Side-chain replacements in a minibinder against RimI

An arginine in a loop was the most distinctive residue of this site, offering a binder both a positive charge to pair with and a long side chain to lie against. It belonged to the target, the bacterial ribosomal protein S18 acetylase RimI, and the binder was a helical miniprotein of 94 residues. Every structure and binding outcome here was computed, not measured.

Target sequence: MEIRIATNDDIEYMMSSRLEMLKEVNSLDPDYQYSQSFVENSRSFFLDGQQTTVLALDGDRIAGCATMCYITLMPTFSHPTGKRAHLMNVYTAKDYRRQGIGMKMVSMLIDEAWNKGATEISLDATEDGRALYAKCGFTYSNECMVLVK

Starting binder: SSKKLLDAVDILVGLVVLVAGNNPELQKKFIDKLENDKKFRKKIIKPMKGAGIKVTDEEFDEAVEEFKEDVKSPPFQQTMKNYPPDEKFLGLLQ

The two are predicted to dock like this:
């Protein structure tokens, strides 16, 4: 088992892992067809976006992935760098669960985000992810509001 | 098993990765404290309740037993083989 930061040479691992995870999380058919633009936007994000992805690999088999996305916002007194990060794309394949892979990937990404100068990491917690993130020190915020188109 | 039991086991697995990593003596110390140190158990359970994982003492004991089997398992030991404890989290065992 190798758990490491991906490079652009890993693009097919990152895409395969992302698209497979989205089928599982959204209960899509195995033969679901993503639009070409969605696939291209996702590929461009891995190759050129402000992000770090960690892969867990068992030989050529993908055991898991996680992605940290970097965000620049207006500096505040609480966040004087203006740098923040958003954790997403966290997935461990069913055969590889309860082996510590998820926490190791998330721990590596948290360290990377702090090293890049982020002062806050956010995520959208699902019921399934709450336990893992609470032990990393994540807490709910009651200040976030969203408007959906 | 219930979702809160599975969540509790997942937290314990995540913590042992951070605190003990591939170090078998630290793994055993973590397990021993879960079973025998009342203050340590409270340190683990209180944040679980804050995250909405409300387990009884009996459910937590069951999670510890499942967790102990996961830590001993070849898949866990092979996965952690090259990953030492994270020094930032060693204080949890104190």
């Amino acid at each position: 088992m190798e758990i490491r930061i991906a490079t652009n040479d890993d693009i097919e691992y990152m895409m395969s892992s992302r698209l497979e995870m989205l089928k599982e999380v959204n209960s899509l058919d195995p033969d679901y067809q993503y639009s070409q633009s969605f696939v291209e936007n996702s590929r461009s994000f891995f190759l050129d976006g402000q992000q770090t992805t960690v892969l867990a690999l068992d030989g050529d088999r993908i055991a898991g992935c996680a992605t940290m996305c970097y965000i620049t916002l207006m500096p505040t007194f609480s966040h004087p760098t203006g740098k923040r990060a958003h954790l997403m794309n966290v997935y461990t394949a069913k055969d590889y669960r309860r082996q510590g892979i998820g926490m190791k990937m998330v721990s590596m990404l948290i360290d990377e985000a702090w090293n890049k100068g982020a002062t806050e990491i956010s995520l959208d917690a699902t019921e399934d992810g709450r336990a893992l993130y609470a032990k990393c020190g994540f807490t709910y915020s009651n200040e976030c509001m969203v408007l959906v188109k | 098993s219930s979702k809160k039991l599975l969540d509790a086991v997942d937290i314990l697995v995540g913590l042992v990765v951070l605190v003990a990593g591939n170090n078998p003596e630290l793994q055993k110390k973590f397990i021993d404290k879960l079973e025998n140190d009342k203050k340590f158990r409270k340190k683990i359970i209180k944040p679980m309740k804050g995250a909405g994982i409300k387990v009884t003492d009996e459910e937590f004991d069951e999670a510890v037993e499942e967790f102990k089997e996961d830590v001993k398992s070849p898949p866990f030991q092979q996965t952690m083989k090259n990953y030492p404890p994270d020094e930032k989290f060693l204080g949890l065992l104190q």

In the starting model, that arginine, target Arg98, formed salt bridges with binder Glu66 and Asp70. Binder helix 5 covered target Gln99, Gly100 and Ile101, while helix 1 reached from the same loop to target Met103, Ala131 and Lys135. Each trial made replacements in the parent sequence, meaning the best binder up to that point.

Trial 1. Relative to the parent sequence, valine 17 to arginine made a far poorer predicted binder. The valine had rested against target Gly100 and Lys104, whereas the variant could not be placed reliably. A long, positive side chain probably suited neither the close approach to a glycine nor the neighbouring lysine.

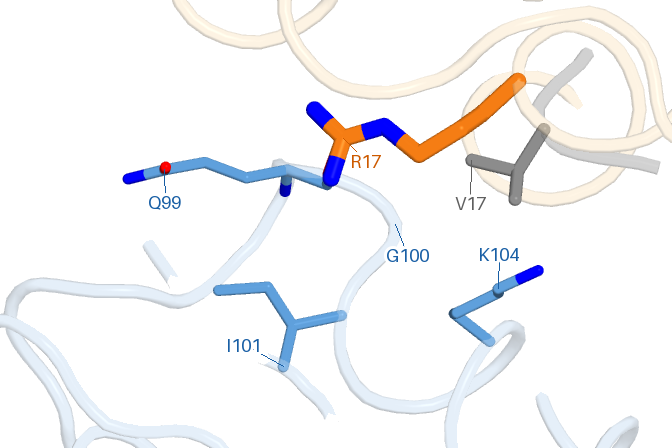
Valine 17 to arginine, with the old side chain in gray, the new one in orange, and target Gln99, Gly100, Ile101 and Lys104 in blue. Only one of the repeated predictions is pictured each time, with dashes for its possible hydrogen bonds; the text goes by what most predictions agree on, which may be fewer bonds.

Trial 2. With aspartate 10 to glutamine and proline 47 to aspartate, modelled binding was far better. Binder Asp10 had only grazed target Arg98, but Gln10 lay against it. In helix 3, Asp47 turned a marginal contact with target Lys135 into packing and a salt bridge. Binder Leu18 also gained target Lys135 and Cys136, though some contacts went, including the hydrogen bond from binder Tyr83 to the target Ile3 backbone. Charge pairing and removing a proline from a helix were both plausible benefits, but neither replacement was tested alone. Both were carried forward.

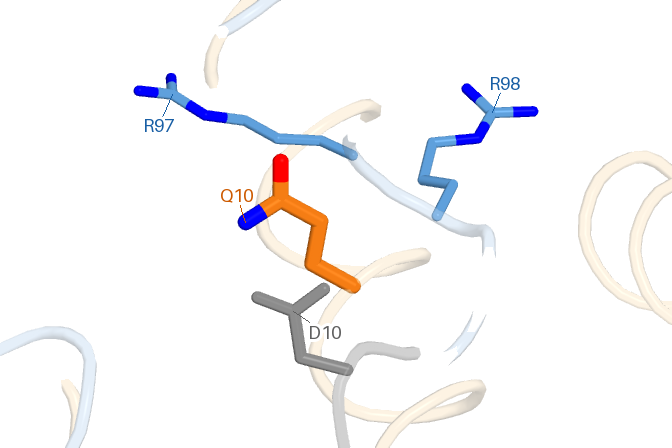
Aspartate 10 to glutamine, beside target Arg97 and Arg98.

Trial 3. By the model's reckoning, the variant with valine 13 to arginine and valine 17 to alanine was a much weaker binder than the parent sequence. Binder Val13 had touched target Arg98, and Val17 had covered target Gly100 and Met103. No dependable complex emerged afterwards. Repulsion between arginines, lost nonpolar contact or both could have been responsible.

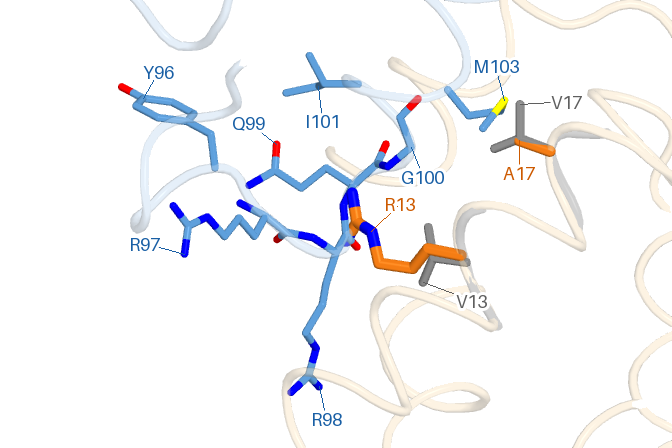
Valine 13 to arginine and valine 17 to alanine, laid onto the parent's pose near target Arg98, Gly100 and Met103.

Trial 4. Predicted engagement of the target waned sharply with threonine 79 to methionine and leucine 90 to phenylalanine. Binder Thr79 had nestled against target Gln99, Gly100 and Ile101 and hydrogen-bonded to the Gln99 backbone, while binder Leu90 had no lasting target contact. The variant's placement was uncertain. Losing a small hydroxyl-bearing side chain was a likely cause, although the phenylalanine might have disturbed the binder itself.

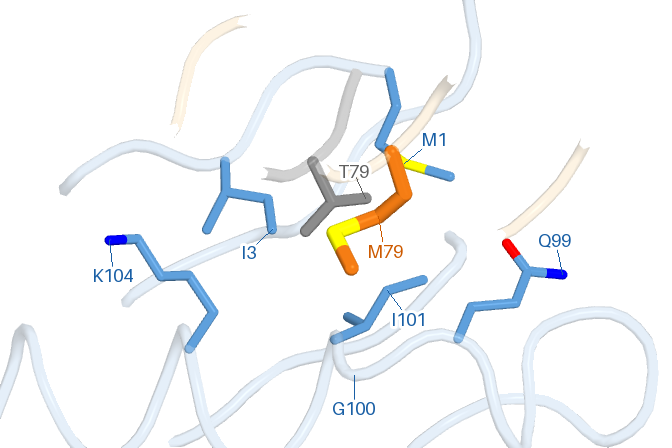
Threonine 79 to methionine, with target Gln99, Gly100, Ile101 and Lys104.

Trial 5. As a result of lysine 43 to methionine, predicted affinity decreased. Both side chains only brushed target Lys135 from helix 3. Removing a positive charge near a lysine might have seemed helpful, and the contacts did not explain the decline.

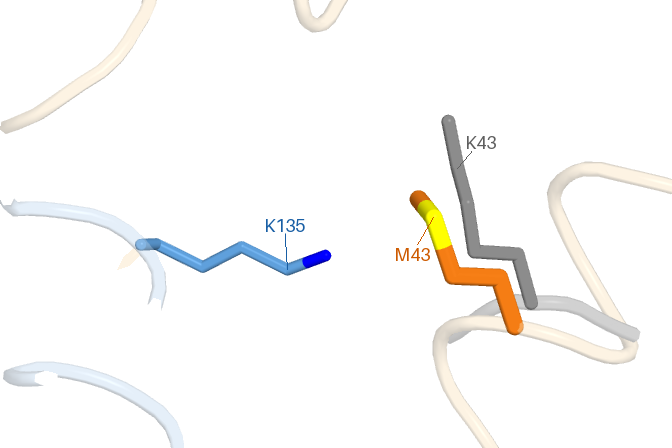
Lysine 43 to methionine, near target Lys135.

Trial 6. Compared with the parent sequence, proline 75 to threonine plus threonine 79 to leucine gave a much poorer computed binder. Both original helix 5 residues had leaned on target Gln99, and without them no convincing binding arrangement appeared. Leucine could not supply the threonine's side-chain hydrogen bond, and losing the rigid proline may also have changed how the helix met the loop.

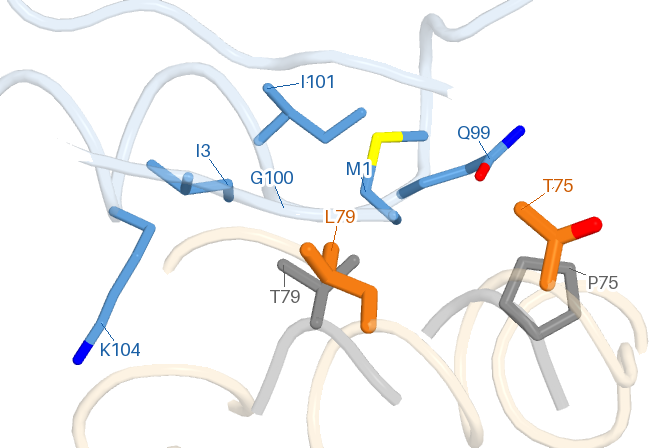
Proline 75 to threonine and threonine 79 to leucine, by target Gln99, Gly100, Ile101 and Lys104.

Trial 7. Under leucine 15 to methionine and aspartate 47 to leucine, predicted binding was far worse. Binder Leu15 had sat against target Leu132 and Lys135, and binder Asp47 had paired with that lysine's charge. The variant gave no trustworthy pose. Leucine could not keep the salt bridge, and the more flexible methionine may have added to the cost.

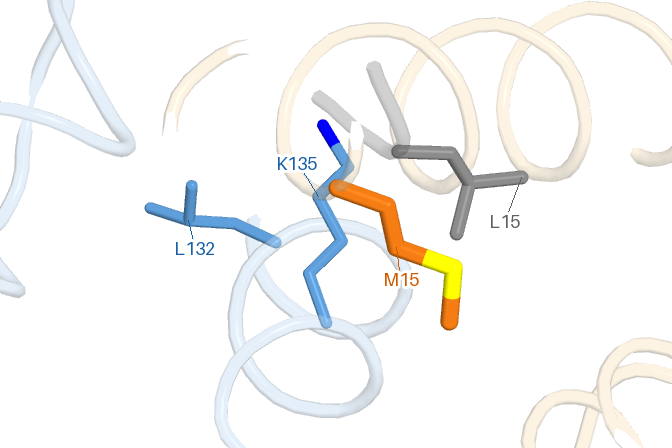
Leucine 15 to methionine, facing target Leu132 and Lys135.

Trial 8. The model rated the variant with glutamine 10 to aspartate and leucine 92 to phenylalanine a much weaker binder than the parent sequence. Binder Gln10 had packed against target Arg98, and Leu92, in helix 6, against target Lys135, but their replacements hardly reached those partners. Binder Leu15 also lost target Leu132, and Leu18 lost target Lys135 and Cys136. Contacts regained at target Ile3 and Lys104 apparently did not make up for the looser packing.

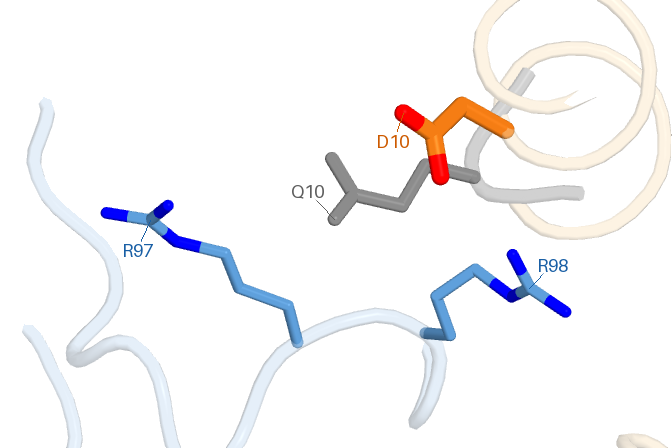
Glutamine 10 to aspartate, next to target Arg97 and Arg98.

Trial 9. Modelled engagement fell steeply with threonine 79 to tyrosine and lysine 81 to serine. Binder Lys81, in a loop, had only skimmed target Lys104, whereas Thr79 had fitted closely against the target loop. The variant found no reliable placement. Methionine, leucine and tyrosine at position 79 had now all accompanied large losses, which suggested a need for a small polar residue, though each had come with another replacement.

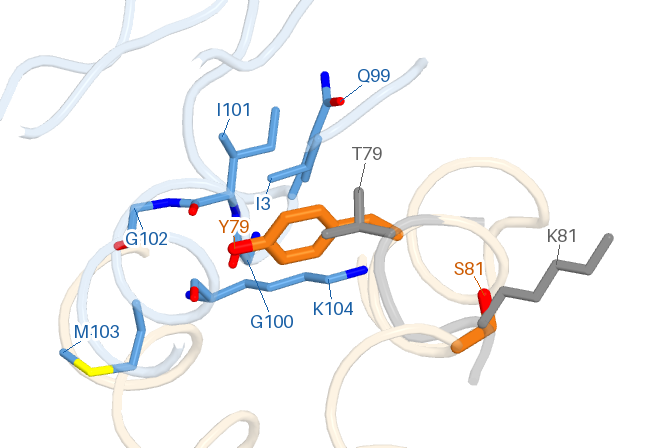
Threonine 79 to tyrosine and lysine 81 to serine, laid onto the parent's pose by target Ile3 and Gln99 through Lys104.

Trial 10. After glutamine 10 to aspartate and phenylalanine 60 to leucine, predicted affinity roughly held, and the parent sequence was kept. Binder Asp10 traded packing on target Arg98 for a hydrogen bond to its backbone, while binder position 60 made no consistent target contact either way. Unless Leu60 compensated, glutamine was dispensable here. That pointed indirectly to Phe92 for the loss in trial 8 and Asp47 for the gain in trial 2.

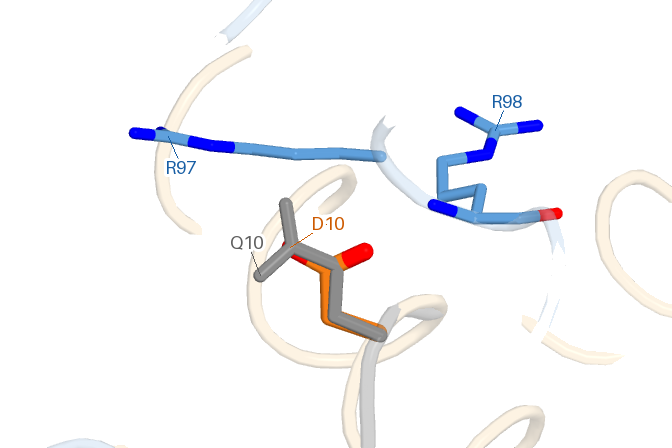
Glutamine 10 to aspartate, shown with target Arg97 and Arg98.

Trial 11. Relative to the parent sequence, leucine 6 to aspartate with aspartate 86 to asparagine made a better predicted binder. Binder Leu6 had scarcely met target Arg98, but Asp6 formed a salt bridge with it, and binder Ala51 gained contact with target Asp128. Binder position 86, in a loop, had no steady partner in parent or variant. More negative charge around the arginine was the simplest explanation, though the replacements were not separated. Both entered the parent sequence.

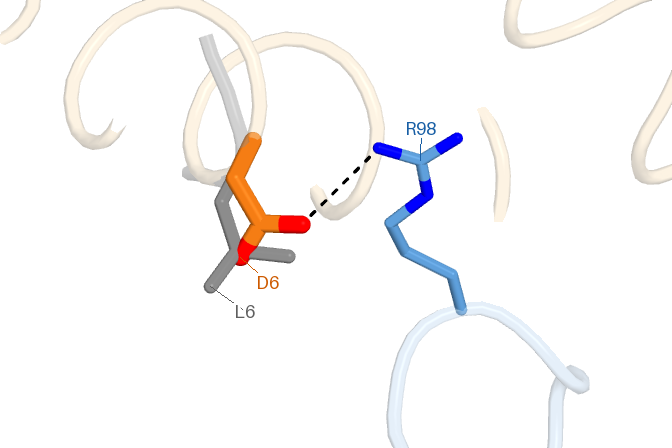
Leucine 6 to aspartate, beside target Arg98.

Trial 12. With aspartate 47 to tryptophan and alanine 51 to asparagine, computed binding was far worse. The tryptophan spread over target Ala131, Leu132, Ala134 and Lys135 but gave up the salt bridge to that lysine. Binder position 51 left target Asp128 to touch Ala131 and hydrogen-bond to its backbone. As in trial 7, the loss was consistent with the charge pair being worth more than nonpolar surface.

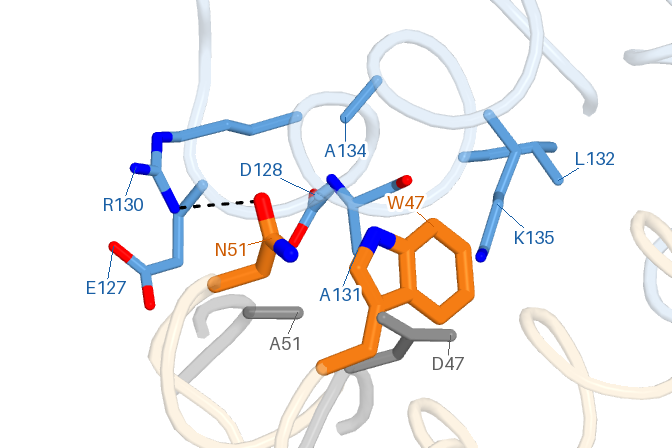
Aspartate 47 to tryptophan and alanine 51 to asparagine, with target Asp128, Ala131, Leu132, Ala134 and Lys135.

Trial 13. By the model's reckoning, the tyrosine 83 to phenylalanine variant was a stronger binder than the parent sequence, and it was carried forward. This loop tyrosine had lain against target Lys104 and hydrogen-bonded to Ser107, while phenylalanine packed against both. As the only replacement, it could take the credit. Perhaps the hydrogen bond had not repaid the cost of taking the hydroxyl out of water.

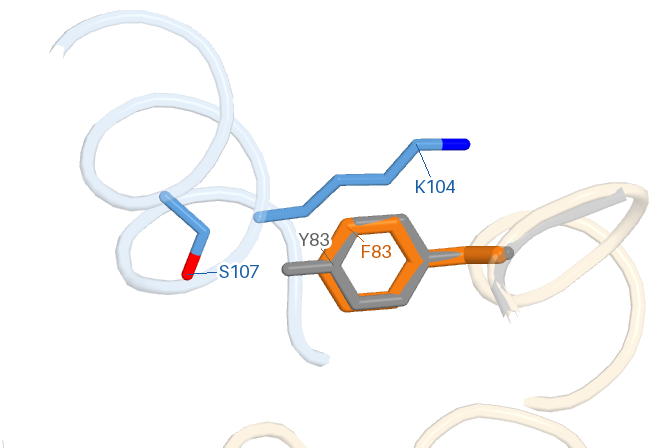
Tyrosine 83 to phenylalanine, by target Lys104 and Ser107.

Trial 14. Predicted engagement waned greatly with isoleucine 11 to valine and leucine 18 to tyrosine. Binder position 11 switched from target Leu132 to Ala131, and Tyr18 kept target Met103 and Cys136 but lost Lys135. Like charges also drew close, binder Asp7 to target Asp128 and binder Lys43 to target Lys135. Shrinking one side chain while enlarging another may have seated helix 1 less well.

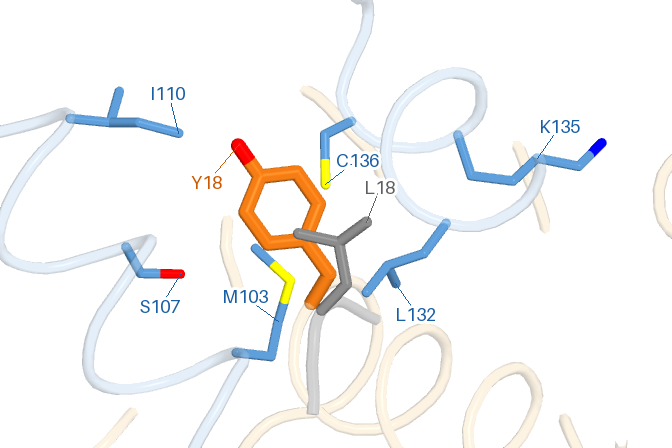
Leucine 18 to tyrosine, among target Met103, Leu132, Lys135 and Cys136.

Trial 15. As a result of glutamate 66 to aspartate and phenylalanine 76 to asparagine, expected affinity dropped a long way. Binder Glu66 had formed a salt bridge with target Arg98, and Phe76 had covered target Gln99 and Gly100. The variant could not be positioned with confidence. The shorter acid may have lacked reach, and asparagine offered no broad nonpolar face to lay over the loop.

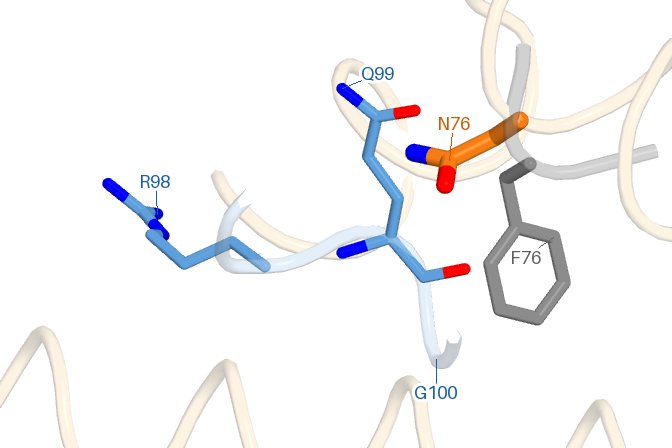
Phenylalanine 76 to asparagine, near target Arg98, Gln99 and Gly100.

Trial 16. Against the parent sequence, valine 17 to lysine plus leucine 92 to glutamate made a far poorer modelled binder. Binder Val17 had contacted target Gly100 and Met103, and Leu92 target Lys135. Although glutamate could in principle pair with that lysine, no credible complex resulted. Together with the arginine and alanine variants, this suggested that position 17 needed a nonpolar side chain of about valine's size.

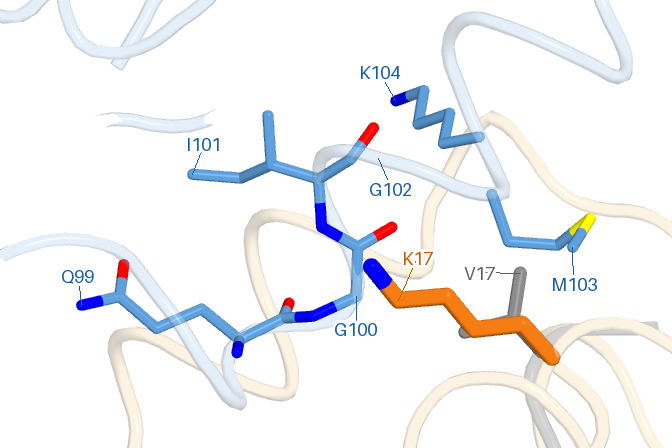
Valine 17 to lysine, laid onto the parent's pose beside target Gly100, Met103 and Lys104.

Trial 17. The model judged the methionine 80 to tryptophan variant a much weaker binder than the parent sequence. In helix 5, Met80 had touched target Gly100 and Lys104. Tryptophan added target Ile3, Gln99 and Ile101, with a hydrogen bond to the Gln99 backbone, but the binder shifted. Despite new contacts along helix 1, binder Gln10, Val13 and Leu15 lost target Arg97, Arg98 and Leu132, respectively. The large ring seemed to make room for itself at the expense of the wider fit.

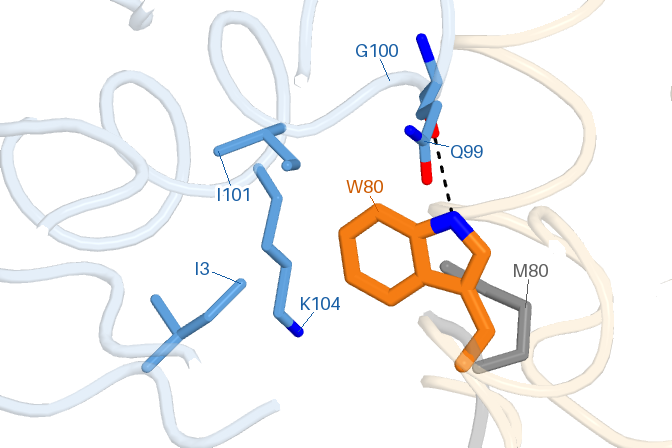
Methionine 80 to tryptophan, with the old binder laid onto the new pose near target Ile3, Gln99, Gly100, Ile101 and Lys104.

The best design overall came from trial 13 and differed from the start by Asp6, Gln10, Asp47, Phe83 and Asn86. It was predicted to bind far better than the starting binder, with a confidently modelled interface.

Final binder: SSKKLDDAVQILVGLVVLVAGNNPELQKKFIDKLENDKKFRKKIIKDMKGAGIKVTDEEFDEAVEEFKEDVKSPPFQQTMKNFPPNEKFLGLLQ

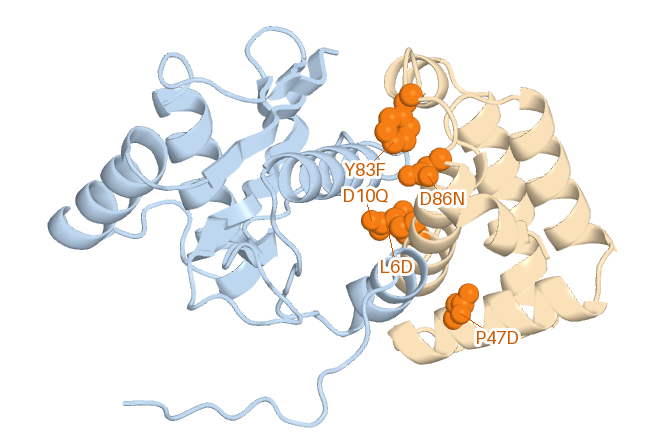
The whole final complex, with the target in pale blue, the binder in pale orange and the side chains that differ from the start as orange spheres.

The predictions favored acidic side chains facing the target's positive charges: binder Asp6, Glu66 and Asp70 around target Arg98, and binder Asp47 at target Lys135. They also favored closely sized aliphatic residues, with binder Val13 along target Arg98, Val17 over target Gly100 and Met103, and Ile11, Leu15, Leu18 and Leu92 on the target patch of Met103, Leu132, Lys135 and Cys136. Over the target loop, the preferred binder set was Pro75, aromatic Phe76, small hydrogen-bonding Thr79 and flexible Met80, followed by phenylalanine rather than tyrosine at 83. Many of these preferences rested on paired replacements, so they were firmest at positions 17, 80 and 83. The predictions argued against positive charge at binder positions 13 or 17, losing the acid at 47, methionine at 43, and bulkier side chains at 18, 79, 80 or 92, even where the larger residue touched more of the target.